# A minibinder against a Rhodobacterales glutathione peroxidase

The starting design was a 64-residue helical minibinder, modelled against a mostly loop-built surface of glutathione peroxidase from Rhodobacterales. Every structure here, and every gain or loss of binding, was computed rather than measured.

Target sequence: MKLKLMAAAVLTGFGAFAAPAARATEAAAPSFTFASIEGGVIDTAAYRGHPVLVVNTASLCGFTPQLEGLQALHKAWGPKGLIVLAVPSDDFKQELESGKEVSEFCTLTYGLTVPMTDITPVLGEGAHPFFKWLKETQGFVPRWNFNKVLLDGEGRVVATWGSMTKPESSAIRAAFEPLLPGA

Starting binder sequence: SEDEERFRELFRKYNGPDEDFLDRFLENGDISEEEEETMDDVYPHMPEEMKRLYDKFKRKFRRR

Helix 3 supplied most of the contacts. Its Glu35, Thr38 and Met39 gathered around target Met164, joined by Phe21 of helix 2, while binder Asn15, Thr38 and Val42 lay against target Phe63. Binder Asp41 formed a salt bridge with target Lys166.

## Helix 1 and the adjoining loop

Carrying Asn15→Asp + Pro17→Val + Asp18→Trp, the binder was predicted to be severely impaired in binding relative to the starting design. Asn15 had touched target Phe63, the Pro17 backbone had hydrogen-bonded to target Arg143, and Asp18 had grazed target Met164. The mutant could not be placed reliably. A charge beside an aromatic ring or the loss of proline's rigidity may have contributed.

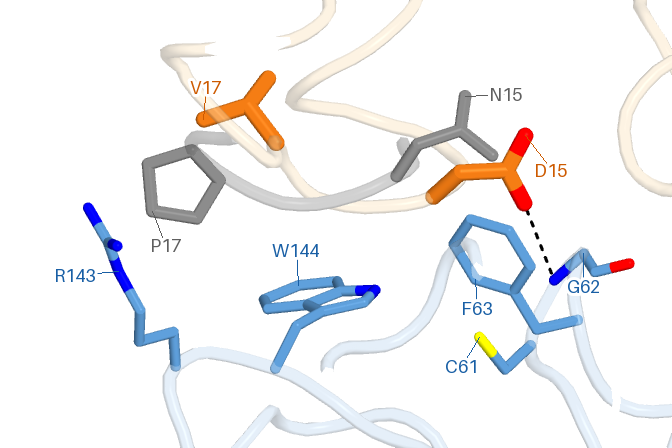
Asn15→Asp and Pro17→Val near target Phe63, Arg143 and Trp144, with old side chains gray, new ones orange and target residues blue. Dashes in these pictures mark polar contacts in a single prediction; the text follows the consensus of the predictions, so the two can differ.

In comparison to the starting design, the binder carrying Tyr14→His + Asn15→Tyr + Ser32→Thr showed a gain in predicted affinity. Tyr14 had only brushed target Gln94 and Trp144, whereas His14 made a backbone-to-backbone hydrogen bond with target Gly62. Tyr15 covered target Gly62 and Phe63, and its backbone bonded to target Trp144. Position 32 made no lasting contact in either form.

Binder Lys13 and Pro17 also gained contacts with target Gln94 and Trp144, respectively, while binder Glu34 lost some of its own. A broad ring plausibly suited the exposed backbone at a glycine, though no mutation was tested alone. This mutant became the parent sequence.

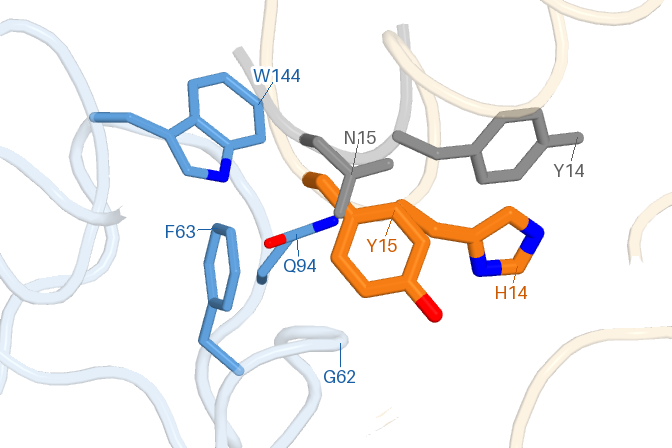
Asn15→Tyr and Tyr14→His beside target Gly62, Phe63, Gln94 and Trp144.

## Helix 3 and its neighbours

The Phe21→Leu + Glu37→Leu + Val42→Ala mutant's computed affinity sank below that of the parent sequence. Leu21 still reached target Met164, and Leu37 gave up only a faint contact with target Lys166. Val42 had rested on target Phe63 and Pro65, but Ala42 scarcely reached target Gly62, suggesting that a methyl group left this space underfilled.

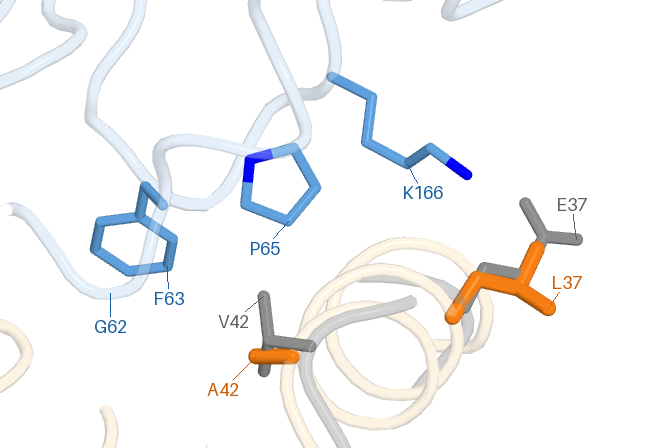
Val42→Ala and Glu37→Leu with target Gly62, Phe63, Pro65 and Lys166.

With Val42→Thr alone, the binder was improved in modelled binding over the parent sequence. Thr42 kept valine's contact with target Pro65 and exchanged target Phe63 for Gly62, while binder Phe11 settled onto target Met164. Threonine retains valine's branched shape but replaces a methyl with a hydroxyl. That may suit a site beside polar backbone, although no new hydrogen bond appeared. The mutation was carried forward.

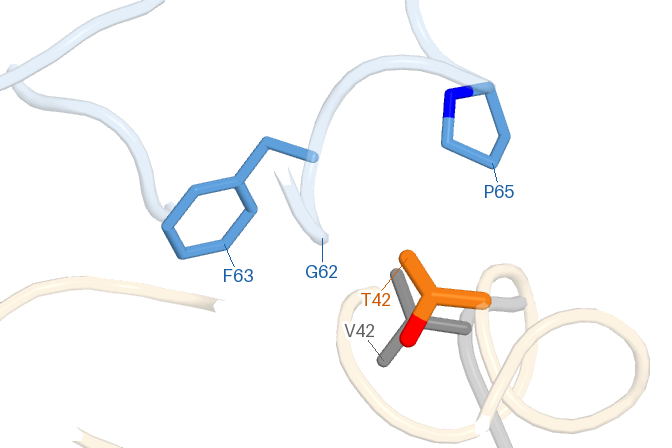
Val42→Thr beside target Gly62, Phe63 and Pro65.

Compared with this parent sequence, the binder carrying Phe21→Met + Glu34→Asp + Glu37→Ile showed a large loss of predicted affinity. Glu37, which by now formed a salt bridge with target Lys166, gave way to an isoleucine lying against target Phe63, Gln66 and Met164. Met21 reached target Phe63 as well as Met164, and position 34 stayed marginal.

The binder shifted, gaining hydrogen bonds through Glu35, but its Phe11 and Glu35 left target Met164 and its Thr38 left target Phe63. The new contacts apparently did not make up for the old arrangement.

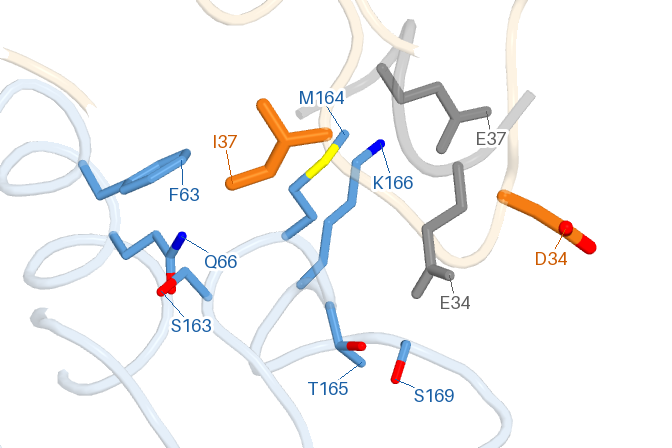
Glu37→Ile and Glu34→Asp near target Phe63, Gln66, Met164, Lys166 and Ser169.

The Phe11→Tyr + Phe21→Lys + His45→Trp mutant's expected affinity fell far below that of the parent sequence. Both phenylalanines had leaned on target Met164, and His45 on target Pro65. No dependable pose emerged, but adding a hydroxyl and a charge around a nonpolar methionine was a plausible cost.

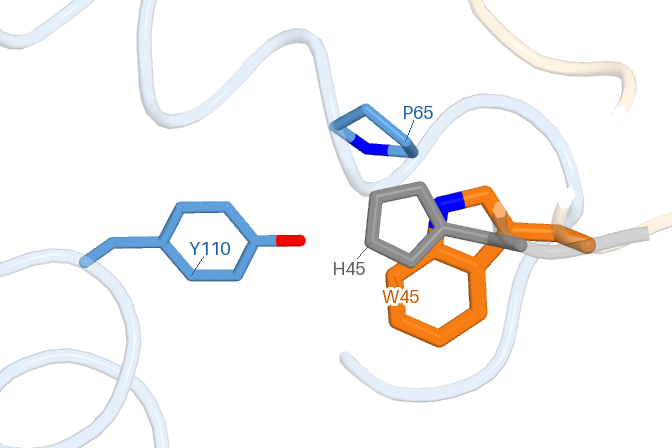
His45→Trp with target Pro65 and Tyr110.

Carrying Lys13→Ala + Phe21→Leu + Glu34→Lys, the binder was predicted to bind much more weakly than the parent sequence. The Lys13 backbone had bonded to target Gln94, Phe21 had met target Met164, and Glu34 had lain loosely near target Lys166. The mutant's placement was uncertain, so repulsion between the new lysine and the target's remained conjecture.

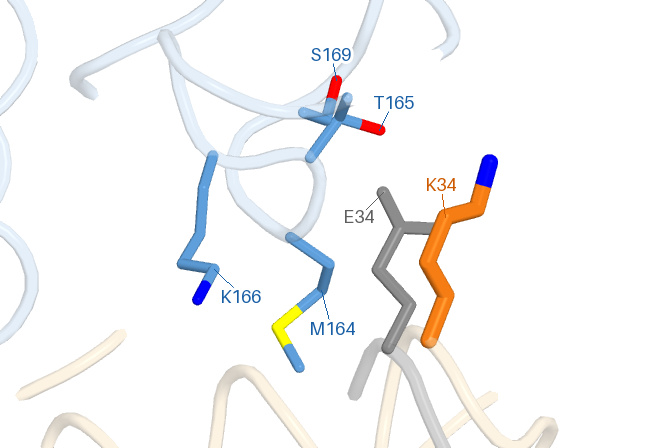
Glu34→Lys near target Met164, Thr165, Lys166 and Ser169.

Against the parent sequence, the binder carrying Phe11→Leu + Phe21→Arg + Glu34→Thr showed a steep loss of computed affinity. Glu34 had been peripheral, but the other mutations removed both aromatic rings from target Met164 and introduced a charge. This probably disrupted the nonpolar cluster, though the modelled complex was too uncertain to show it.

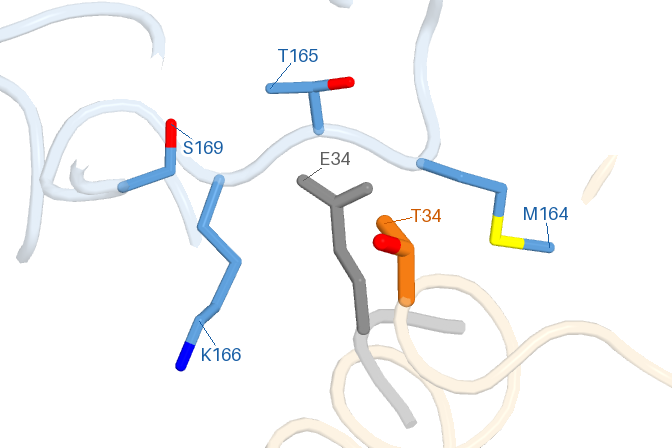
Glu34→Thr near target Met164, Thr165, Lys166 and Ser169.

## Around the turn between helices 1 and 2

The Phe11→Tyr + His14→Tyr + Gly16→Pro mutant's predicted affinity dropped far below that of the parent sequence. Phe11 had contacted target Met164, His14 had bonded to the backbone of target Gly62, and Gly16 had skimmed target Trp144. No convincing pose was found. Proline may have forced an unsuitable turn, but its effect could not be separated from those of the tyrosines.

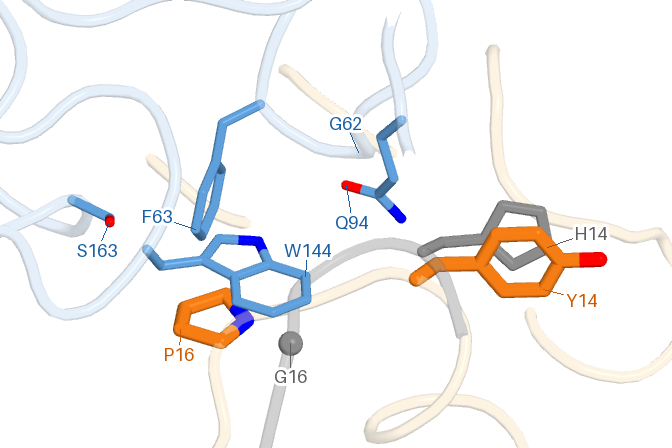
His14→Tyr and Gly16→Pro with target Gly62, Phe63, Gln94 and Trp144.

Carrying Gly16→Met + Phe21→Trp + Arg24→Lys, the binder was improved in predicted binding relative to the parent sequence. Where glycine had offered no side chain, Met16 lay against target Phe63, Trp144, Ser163 and Met164. Trp21 kept the contact with target Met164, position 24 stayed out of the interface, and the binder's Tyr15 backbone gained a hydrogen bond to target Gln94.

Filling a hydrophobic hollow with a flexible side chain seemed the likeliest explanation, though the larger ring at position 21 may have helped. All three mutations entered the parent sequence.

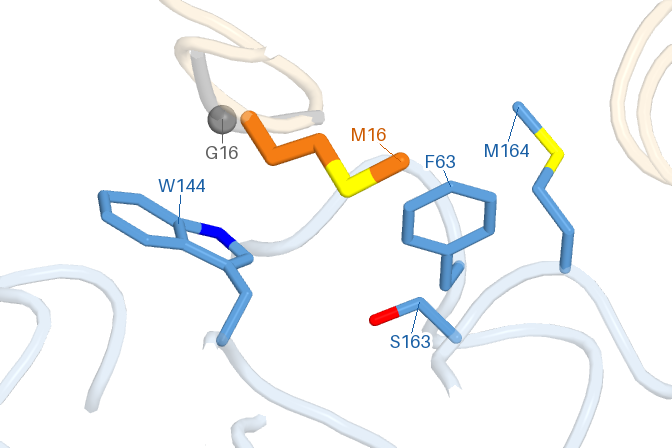
Gly16→Met among target Phe63, Trp144, Ser163 and Met164.

In comparison to the updated parent sequence, the binder carrying Tyr15→Asn + Trp21→Phe + Thr42→Val showed a large loss of modelled affinity. These reversions altered residues that had covered target Gly62, Phe63, Pro65 and Met164, and left no reliable pose. Binder Met16 was evidently not enough to offset all three.

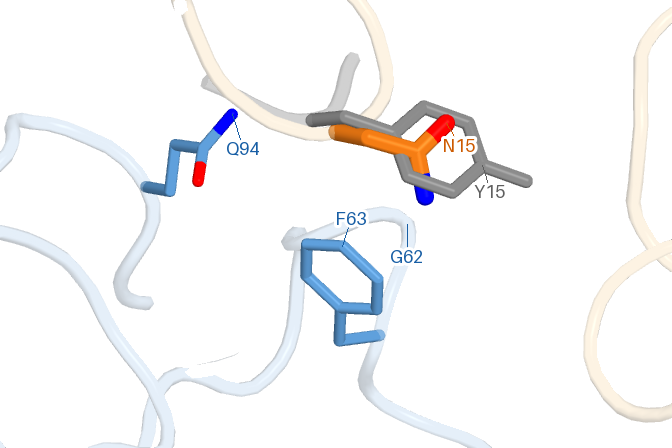
Tyr15→Asn beside target Gly62, Phe63 and Gln94.

## The middle of helix 3 and the edge of helix 1

The Thr38→Tyr mutant's computed affinity sank far below that of the parent sequence. Thr38 had nestled among target Phe63, Met164 and Lys166 and hydrogen-bonded to that methionine's backbone. The mutant could not be positioned with confidence. Tyrosine was probably too bulky, with its hydroxyl too far out to make the same bond.

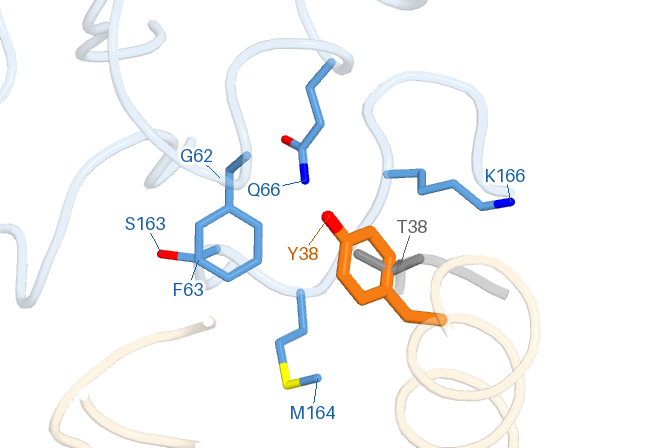
Thr38→Tyr among target Phe63, Gln66, Met164 and Lys166.

With Arg12→Tyr + Lys13→Arg + Asp41→Ser, the binder was impaired in predicted binding relative to the parent sequence. Tyr12 gained only a glancing contact with target Gln94, to which Arg13 kept the backbone bond. Ser41 lost the salt bridge to target Lys166, and binder Phe11 slipped off target Met164. These losses may have outweighed a new hydrogen bond from binder Glu34 to target Thr165.

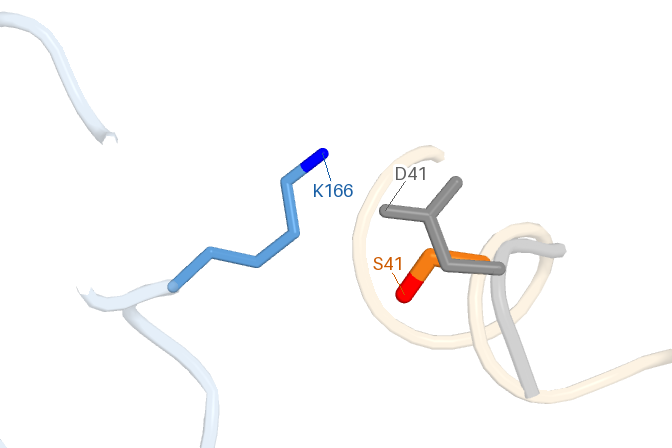
Asp41→Ser beside target Lys166.

Compared with the parent sequence, the binder carrying Lys13→Thr + Thr38→Phe + Asp41→Glu showed a large loss of expected affinity. Without a trustworthy pose, the fate of the links to target Gln94 and Lys166 was unknown. Glu41 kept its charge, but Phe38 brought bulk and no hydroxyl, consistent with the crowding inferred for tyrosine there.

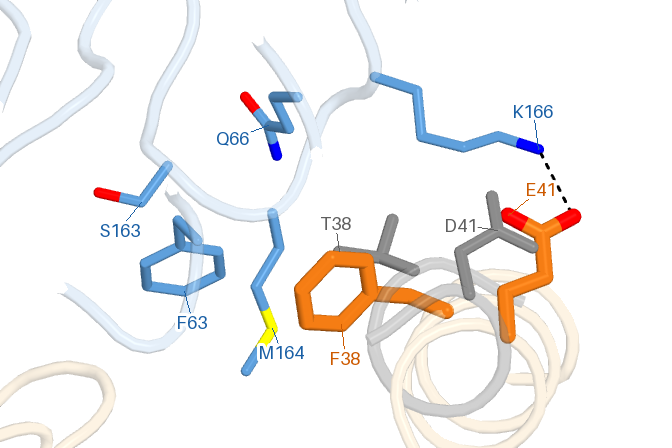
Thr38→Phe and Asp41→Glu near target Phe63, Gln66, Met164 and Lys166.

The Lys13→Tyr mutant's predicted affinity stayed about level with that of the parent sequence. Both residues bonded to target Gln94 through their backbone, which probably explained why the swap mattered little. Lys13 was retained.

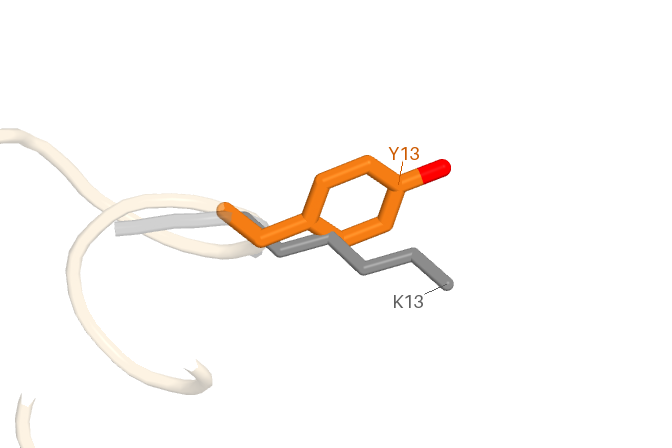
Lys13→Tyr, with no target residue near enough to be drawn.

## The whole interface

The best design carried Tyr14→His + Asn15→Tyr + Gly16→Met + Phe21→Trp + Arg24→Lys + Ser32→Thr + Val42→Thr. It was predicted to bind far better than the starting design, with a confidently modelled interface.

Final binder sequence: SEDEERFRELFRKHYMPDEDWLDKFLENGDITEEEEETMDDTYPHMPEEMKRLYDKFKRKFRRR

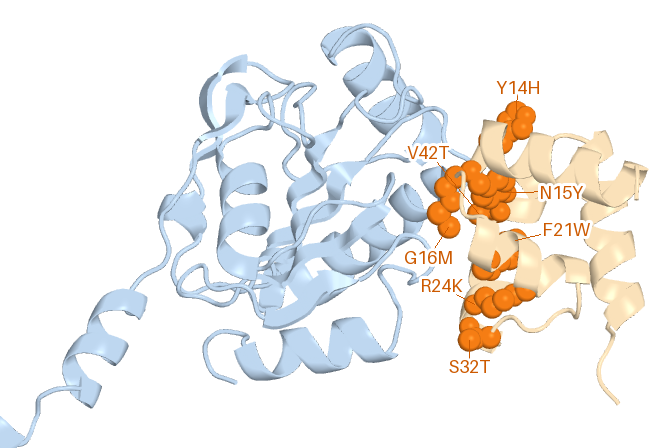
The final complex, with the target pale blue, the binder pale orange and side chains that differ from the start as orange spheres.

The predictions favored surrounding target Met164 with nonpolar side chains: binder Phe11, Met16, Trp21 and Met39, with Met16 also reaching target Phe63 and Trp144. Near target Gly62 and Pro65, they favored an aromatic residue at binder position 15 and a small, branched threonine at 42, the only gain traced to a single mutation. The preferred polar contacts were the hydrogen bond from compact binder Thr38, acids at 37 and 41 facing target Lys166, and backbone hydrogen bonds from binder positions 13 to 15.

The predictions most clearly disfavored an aromatic ring at binder position 38. On the weaker evidence of combined mutations, they also argued against a positive charge at 21, replacing Phe11, proline at 16, alanine at 42 and removing the acids at 37 or 41.